Design review of a nanobody against a Deinococcus NTF2 family protein

The target is a nuclear transport factor 2 family protein from Deinococcus, or possibly one domain of it. The site spans several strands, part of a helix and the nearby loops, mixing charged and polar side chains with aromatic residues, leucines and prolines.

Target sequence: MIEQLIQVYFDGLYTSDPQKLSRVFHPQAHYITPSQGDFLQLSLQAYLQRVSQRTSLEGSGFIRTDHIEQIELLTEDTALAVVKCSLPGRHFTDLLALVKTEGRWTIVSKVFHWEPLPDSERMTP

Starting nanobody: QVQLQESGGGLVQAGGSLRLSCAASGSISGKYIMTWYRQAPGKQREWVATMLSDGSTAYASSVEGRFTLSRDNAKNTVYLQMNSLKPEDTAVYYCNLERRGDMYWGQGTQVTVSS

In silico complex, binder last:
């Protein structure tokens, strides 16, 4: 169940689809990054607004590198995940905290780091 | 607080070249991502090319090998050199800057490639 939710998360990033992302995030979720020395925190709504301003990468030749490194069930209603994904020029490592409420898993925290990803590396499967 | 201005668009024959500029009017120190998008009439906007603050670049497959990003940090300007232009490159080209949680857009510059 968590793995399927994370797959929707990856698809939402690749297609820049804020509706897919809103389905996997808790409404009160936090988006946080200290990437390359900057500290940034966004509400879910601010994060989705940024996503809505990008475009889908379908048909662009961009090769997806997203995958799940780890899922840890801490209890029946709390979990952590470590995932990898990419956007043009950027490689992301995400720490996702998840909770289950009313039978449904959602991401309540996305904490991540990104770093530059050279063009030649985006072609590696 | 940052304003972007694209320039360099125009009418050019197929096989020709144009250089687009995206100039930022404010300070853009630190980490940033500058992206060119384009939108042809009746089509969805599409990603063209991205430059990171460290100089790293990425290109859509439709333009790779023909378009080249460069920058002039003293002028806070990123350039898109477009060579071997094709009629399918006809679009309004927009630059976008992502920085410190903010996104900024230029107003766009028209590129028209005639056969």
């Amino acid at each position: 169940m968590i793995e399927q939710l994370i797959q929707v998360y990856f698809d939402g990033l690749y297609t820049s689809d804020p509706q897919k992302l809103s389905r996997v995030f808790h409404p009160q979720a936090h988006y946080i990054t200290p990437s390359q020395g900057d500290f940034l925190q966004l509400s879910l709504q601010a994060y989705l607004q940024r996503v809505s301003q990008r475009t889908s990468l379908e048909g662009s030749g961009f090769i997806r590198t997203d995958h799940i490194e780890q899922i840890e069930l801490l209890t029946e209603d709390t979990a952590l995940a470590v995932v990898k994904c990419s956007l043009p020029g950027r490689h992301f490592t995400d720490l996702l905290a998840l909770v289950k409420t009313e039978g449904r898993w959602t991401i309540v925290s996305k904490v991540f780091h990104w770093e530059p990803l050279p063009d030649s590396e985006r072609m590696t499967p | 607080q940052v304003q972007l201005q694209e320039s360099g668009g125009g009418l050019v024959q197929a096989g020709g070249s144009l250089r687009l500029s995206c100039a930022a009017s404010g300070s853009i120190s630190g980490k940033y991502i500058m992206t060119w998008y384009r939108q042809a009439p009746g089509k969805q906007r599409e990603w063209v090319a991205t430059m990171l603050s460290d100089g790293s670049t990425a290109y859509a497959s439709s333009v790779e090998g023909r378009f080249t990003l460069s920058r002039d940090n003293a002028k806070n300007t990123v350039y898109l050199q477009m060579n071997s232009l094709k009629p399918e490159d006809t679009a309004v080209y927009y630059c976008n800057l992502e920085r410190r949680g903010d996104m900024y857009w230029g107003q766009g510059t028209q590129v028209t490639v005639s056969s």

All structures and outcomes here are computed rather than measured, so real binding may differ. Residues are numbered sequentially along each chain, without an antibody numbering scheme. Each step makes one or more replacements in the nanobody and is compared with the baseline, the best design up to that point.

The first step is A58G+Y59V+M103F. In CDR2, A58 rests on target P88 and Y59 grazes target D119 and R122, while M103 in CDR3 lies against target R50 and Q53. Predicted affinity falls sharply, and the starting design remains the baseline. The variant cannot be placed on the target with confidence, so its contacts offer no explanation and no single replacement can be blamed.

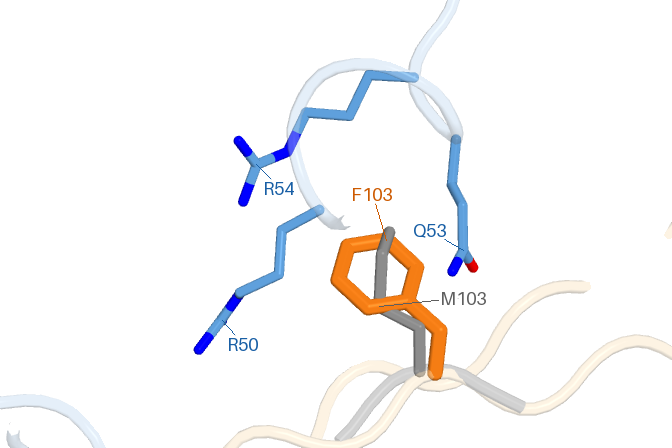
M103F is shown beside target R50, Q53 and R54, with the old side chain in gray, the new one in orange and target residues in blue. Each close-up shows one of several predicted models, with close polar atoms joined by dashes; the text counts only contacts that most of the models share.

K31V+I33V changes CDR1, where K31 lies against target Q36 and hydrogen bonds to the backbone of S35 and Q36, and I33 contacts target R90 and W114. The interface is expected to become stronger, and this design becomes the baseline. V31 gives up the hydrogen bonds but touches both Q36 and W114 of the target, while V33 stays on R90. A compact hydrophobic group may suit the tryptophan better than a flexible lysine does, although the two replacements are not tested separately.

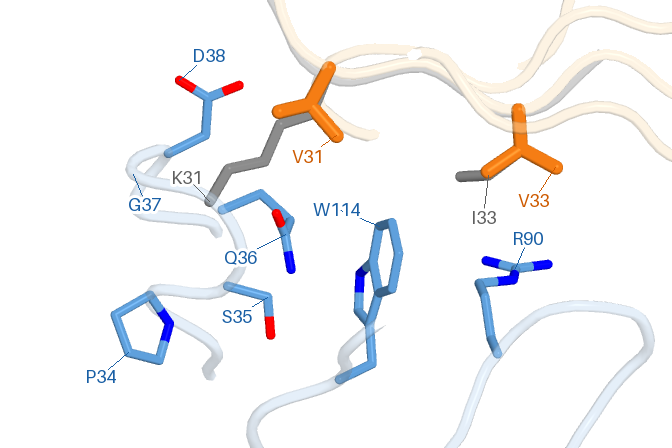
K31V+I33V is shown with target S35, Q36, R90 and W114.

V31S+A58L+R100N involves all three CDRs. V31 sits against target Q36 and W114, A58 meets target P88, and R100 only brushes target D38 and L40. Modelled binding is greatly reduced, and the baseline stands. No reliable bound arrangement emerges. Lost hydrophobic contact at position 31 or crowding at 58 could contribute, but neither can be separated from the removal of the arginine.

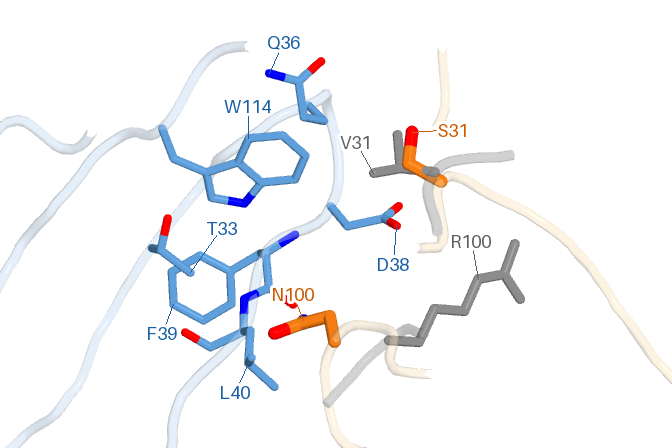
R100N and V31S are laid onto the earlier design's pose, near target Q36, D38, L40 and W114.

L52I alters a CDR2 leucine that, in this baseline, contacts target G89, W114 and P116. Predicted affinity improves, and I52 is carried forward. The isoleucine keeps those partners and also reaches target R90, as the leucine does in the starting design. The two side chains are equal in size, so the likely benefit is shape: branching nearer the backbone seems to fit this surface better.

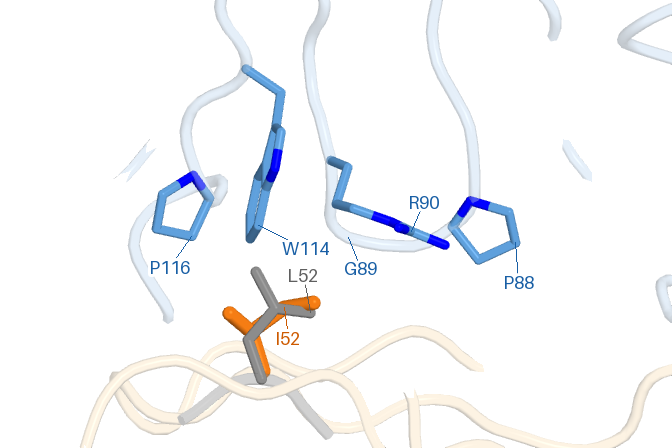
L52I is shown among target P88, G89, R90, W114 and P116.

V33S puts a small hydroxyl side chain in place of the CDR1 valine, which now lies against both R90 and W114 of the target. The computed interface becomes much weaker, so valine stays. S33 has no stable contact with the target, and framework residues R45 and W47 lose their interactions with target T55. Serine is probably too small and polar to cover the tryptophan ring and the arginine's aliphatic stem, and the framework losses suggest that the nanobody shifts as a result.

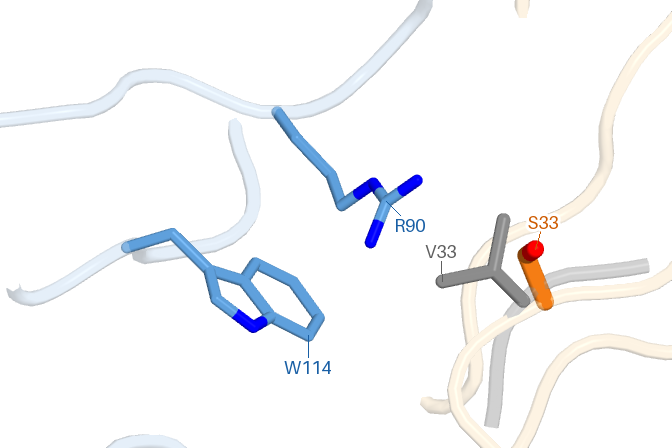
V33S is shown next to target R90 and W114.

S56F+M103N pairs a CDR2 replacement with one in CDR3. S56 lightly touches target P116, L117 and P118, while M103 lies along target R50, Q53 and R54. Binding is predicted to drop steeply, and neither replacement is kept. F56 finds target L117, but N103 retains only faint contact with R50 and Q53. Methionine can cover the nonpolar stems of long polar side chains, and losing that cover is a plausible cause, though the phenylalanine may share the blame.

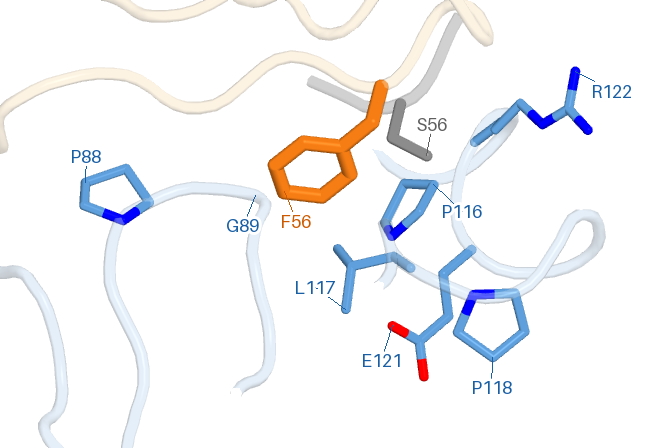
S56F is shown with nearby target residues including P116, L117 and P118.

In D54E+D102S, the CDR2 residue D54 starts against target P116, and D102 in CDR3 has no consistent partner. Predicted affinity is essentially unchanged, as is the baseline. E54 just reaches P116, and S102 skims target R50. This suggests that neither aspartate is essential, unless opposing effects cancel.

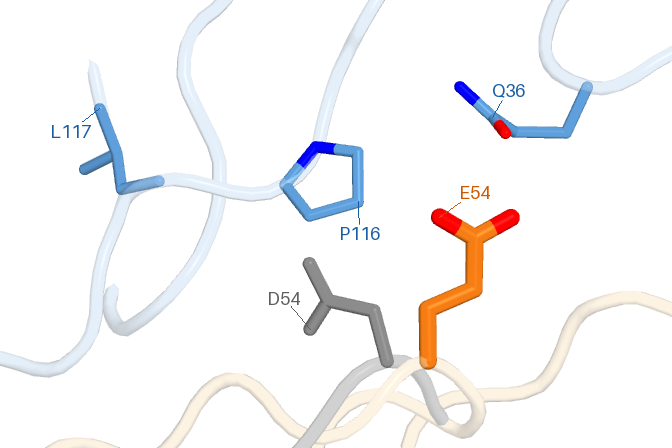
D54E is shown near target Q36, P116 and L117.

T57D introduces a negative charge in CDR2, where the threonine grazes target D119. The modelled interface becomes neither stronger nor weaker, and T57 stays. D57 makes the same marginal contact, while binder W47 loses its backbone hydrogen bond to target T55. The two acids may be too loosely associated for their repulsion to matter.

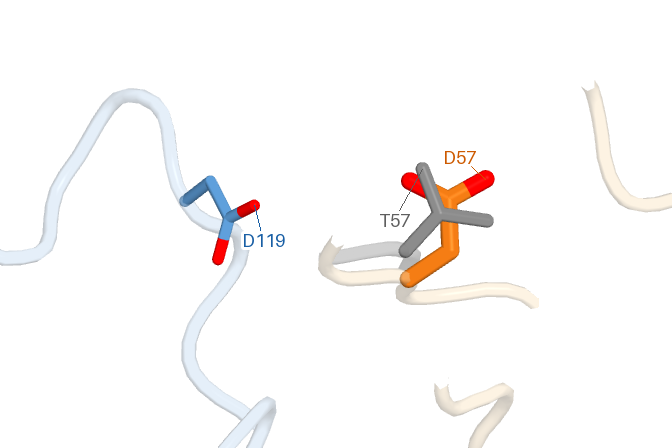
T57D is shown beside target D119.

G55R adds a long, positive side chain at a CDR2 glycine that has no lasting contact with the target. Computed binding is about the same, and the replacement is not adopted. R55 hydrogen bonds to target Q36 and leans on P116, and binder S56 gains a hydrogen bond to the backbone of target G89. Binder D54, however, comes off P116. The new interactions may merely repay that loss and the cost of ordering a flexible arginine.

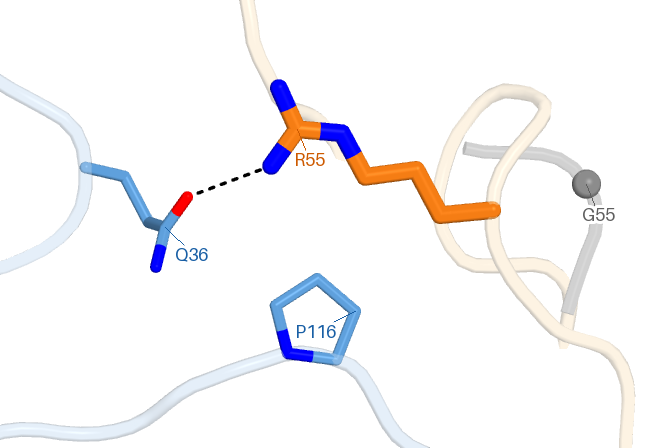
G55R is shown with target Q36 and P116.

V31Y places an aromatic ring where the CDR1 valine meets target Q36 and W114. Predicted affinity is reduced, so the valine remains. The tyrosine touches target Q36 and P116 but leaves W114, while binder T57 gains hydrogen bonds to target D119. The ring is probably too large for the valine's place beside the tryptophan, and the added hydrogen bonds do not appear to compensate.

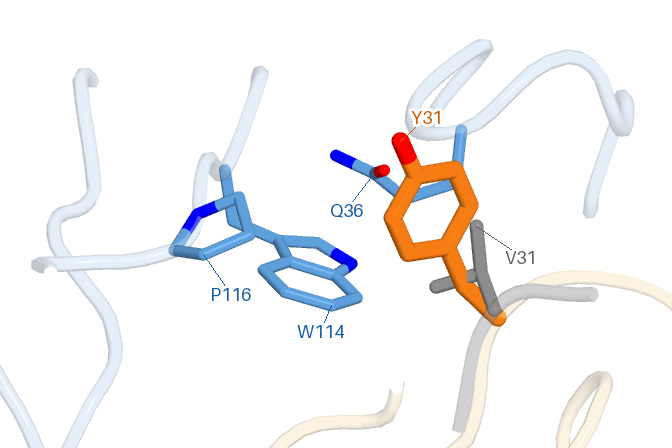
V31Y is shown with target Q36, W114 and P116.

D54Y+S56H brings two rings into CDR2, where D54 rests on target P116 and S56 skirts target P116, L117 and P118. The interface is expected to weaken, and the baseline holds. H56 contacts target P116 and D119 and hydrogen bonds to the backbone of L117, but Y54 hardly reaches P116 and binder I52 loses that proline. The larger residues may gain peripheral contact by disturbing a better fit around I52.

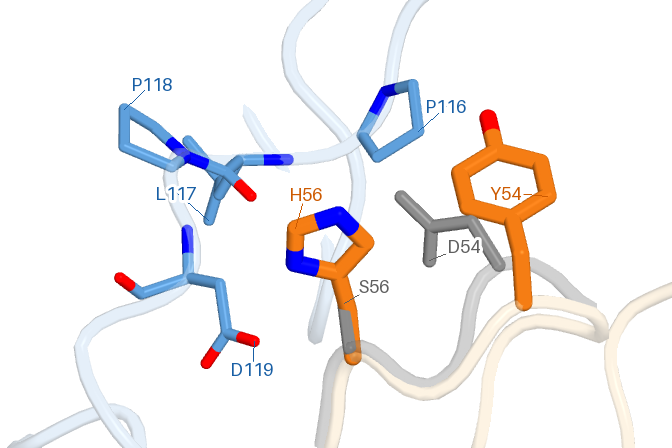
D54Y+S56H is shown along target P116, L117, P118 and D119.

T50S+T57L replaces two CDR2 threonines, T50 lying against target P88 and T57 at the edge of target D119. Modelled binding is reduced, and both threonines stay. S50 keeps only a trace of the P88 contact, L57 brushes target M123, and binder V33 comes away from target W114. Losing the methyl group at position 50 may loosen this region, though an effect of the leucine cannot be excluded.

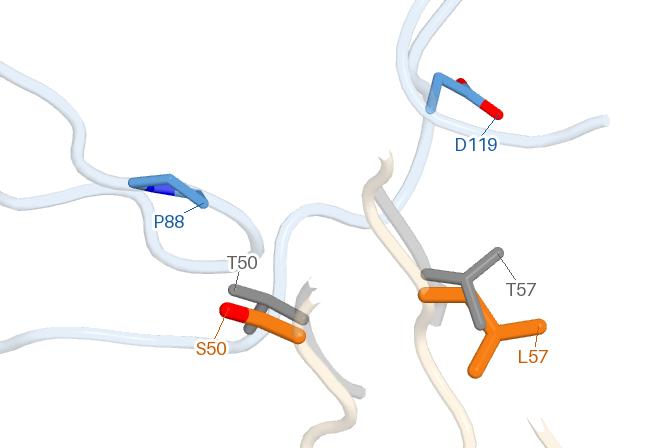
T50S+T57L is shown with target P88 and D119.

G55N+S56T+G101L changes three small residues. In CDR2, G55 has no regular partner and S56 lightly touches target P116, L117 and P118, while G101 in CDR3 grazes target L40 and R50. Predicted affinity improves, and all three replacements enter the baseline.

L101 nestles among target Y31, T33, L40 and L42 and makes a backbone hydrogen bond to R50. T56 settles on target P116, while N55 remains unengaged. Binder R100 gains contact with target L40, and binder V31 lets go of target Q36. Filling a largely hydrophobic patch on the target's strands with leucine is the likeliest explanation, but no variant isolates it from the CDR2 changes.

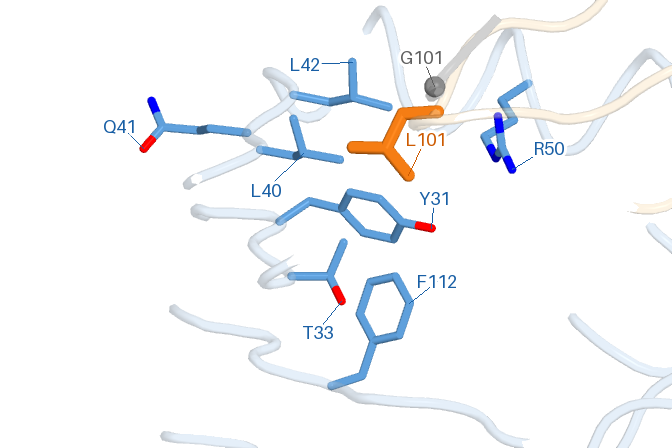
G101L is shown among target Y31, T33, L40, L42, R50 and F112.

E98L removes the charge from a CDR3 glutamate that forms salt bridges with target R50, R54 and R90. The computed interface becomes far weaker, and E98 is retained. The variant has no dependable placement on the target, so its contacts cannot be read. Leucine presumably leaves the clustered arginines without a countercharge as the nanobody covers them.

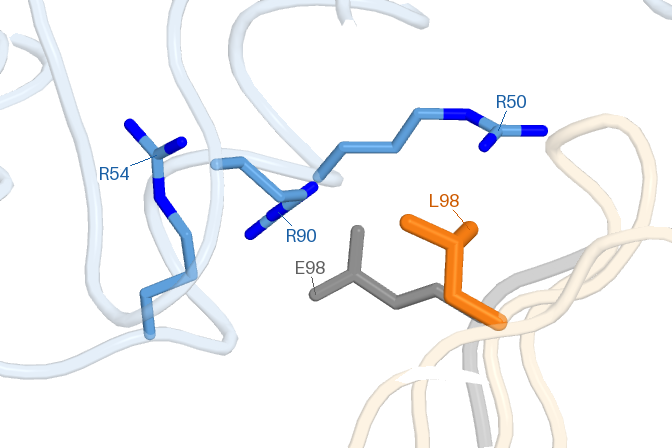
E98L is shown with target R50, R54 and R90.

E98D keeps the negative charge that pairs with those same arginines but shortens the side chain by one carbon. Binding is predicted to decline, so glutamate stays. D98 forms a salt bridge only with target R50. Binder R100 loses its salt bridge to target D38 and its contact with L40, and binder L101 leaves target Y31, although new contacts form with target S35, Q36 and G89. Taken with the larger loss for leucine, this suggests that position 98 needs both charge and reach.

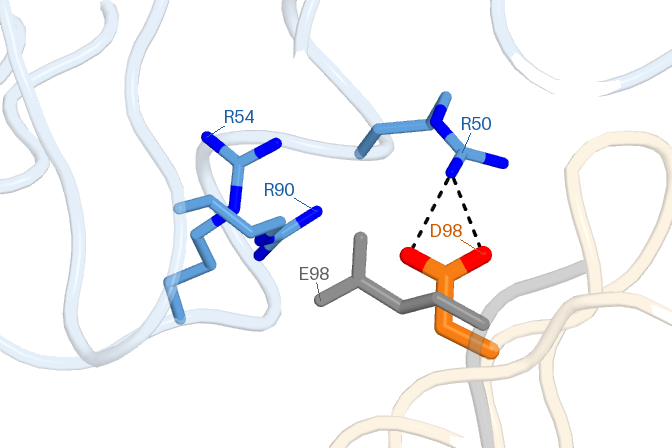
E98D is shown beside target R50, R54 and R90.

V33Q puts a longer, polar side chain where the CDR1 valine contacts target R90 and W114. Predicted affinity is greatly reduced, and the baseline is unchanged. Q33 hydrogen bonds to R90 but loses the valine's nonpolar contacts. Binder V31 also leaves W114, and binder R45 loses target Q53 and T55, despite gains elsewhere at target Q36 and R50. Since serine and glutamine both fare badly, the position appears to need a compact hydrophobic residue.

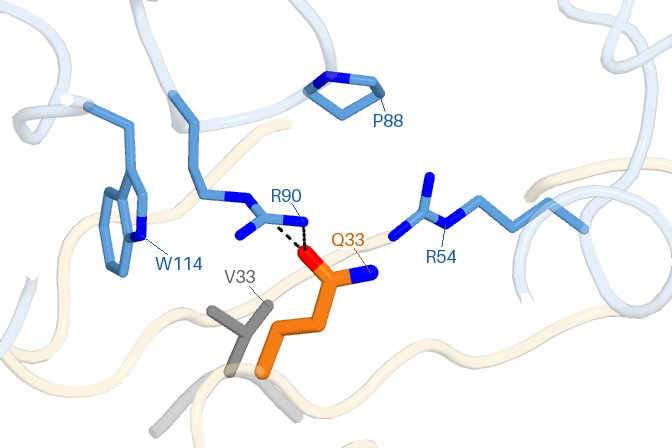
V33Q is shown with target R54, P88, R90 and W114.

T50V exchanges a hydroxyl for a methyl on the CDR2 threonine that rests on target P88. The modelled interface is about as strong as before, and T50 stays. V50 holds the same proline contact. The hydroxyl therefore seems dispensable, and the earlier serine variant is consistent with the branched shape being what matters.

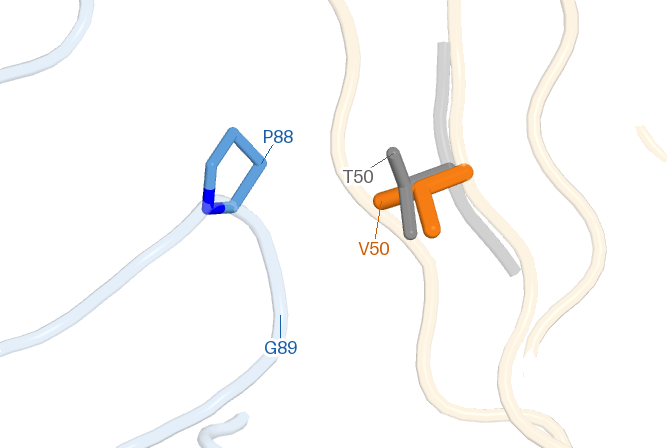
T50V is shown next to target P88 and G89.

A58V enlarges the CDR2 alanine that also meets target P88. Computed binding is largely unaltered, so alanine is kept. V58 makes only glancing contact with target P88 and G89. The position seems to tolerate a little more bulk without gaining from it, and the large losses with glycine and leucine cannot be assigned to it because both come with other replacements.

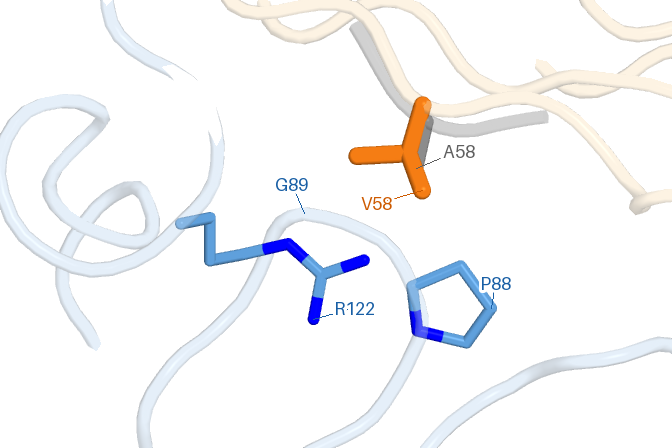
A58V is shown near target P88, G89 and R122.

G30N+M103Q changes a CDR1 glycine that brushes target Q36 and the CDR3 methionine that lies along target R50, Q53 and R54. Predicted affinity falls sharply, and neither replacement is adopted. N30 finds no stable partner. Q103 stays on Q53 and hydrogen bonds to the backbone of R50, but no longer covers the arginines. Binder R45 and W47 lose interactions with the target's Q53 to T55 loop, while binder V31 and R100 gain contacts with target Q36 and R50, respectively. Lost nonpolar contact at 103 would fit the asparagine variant too, though replacing G30 could also distort CDR1.

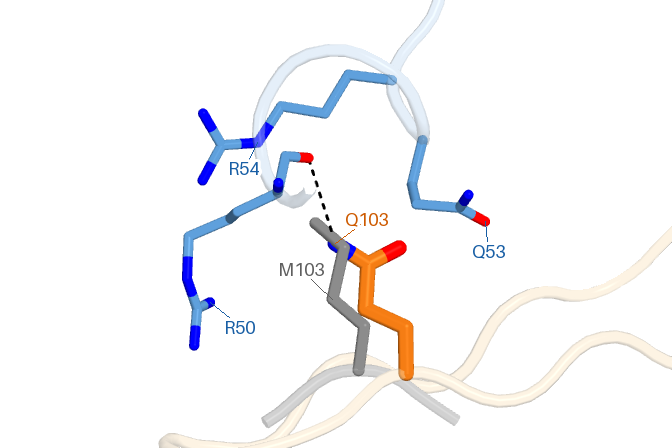
M103Q is shown alongside target R50, Q53 and R54.

The best design overall carries K31V+I33V+L52I+G55N+S56T+G101L. It is predicted to bind far better than the starting nanobody, and its interface is modelled with confidence.

Final nanobody: QVQLQESGGGLVQAGGSLRLSCAASGSISGVYVMTWYRQAPGKQREWVATMISDNTTAYASSVEGRFTLSRDNAKNTVYLQMNSLKPEDTAVYYCNLERRLDMYWGQGTQVTVSS

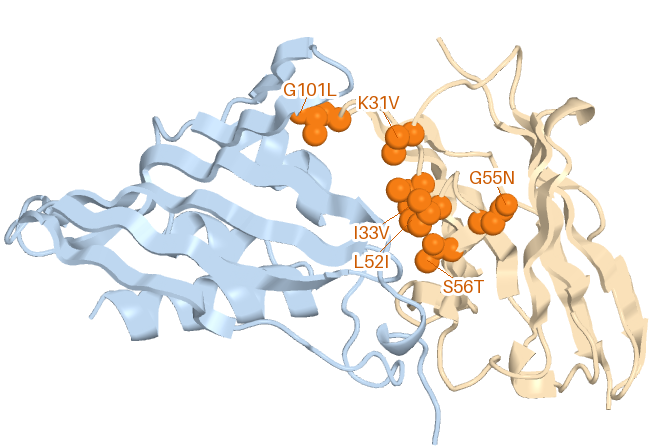
The whole final complex is shown with the target in pale blue, the nanobody in pale orange and the side chains that differ from the start as orange spheres.

Against this target, the predictions favor a well-placed negative charge surrounded by closely fitting aliphatic side chains. Glutamate at binder position 98 spans target R50, R54 and R90. Valines at 31 and 33 and isoleucine at 52 together cover the surface around target W114 and R90. Leucine at 101, on the target's Y31, T33, L40 and L42 patch, and methionine at 103, along target R50, Q53 and R54, also appear favorable, though that evidence comes from combined replacements. Against target P88, threonine or valine serves at 50 and alanine or valine at 58. Framework residues Y37, R45, W47, S61 and W105 engage the target from Q53 to S60 and seem worth preserving, although none is varied here.

The predictions disfavor shortening or neutralizing E98, polar residues at 33 and a bulky ring at 31, and every variant that replaces M103 fares much worse. Charged replacements at the binder's peripheral positions 54, 55 and 57 make little difference. Extra hydrogen bonds are a poor guide here, since several variants that gain them while giving up nonpolar contact are predicted to bind more weakly.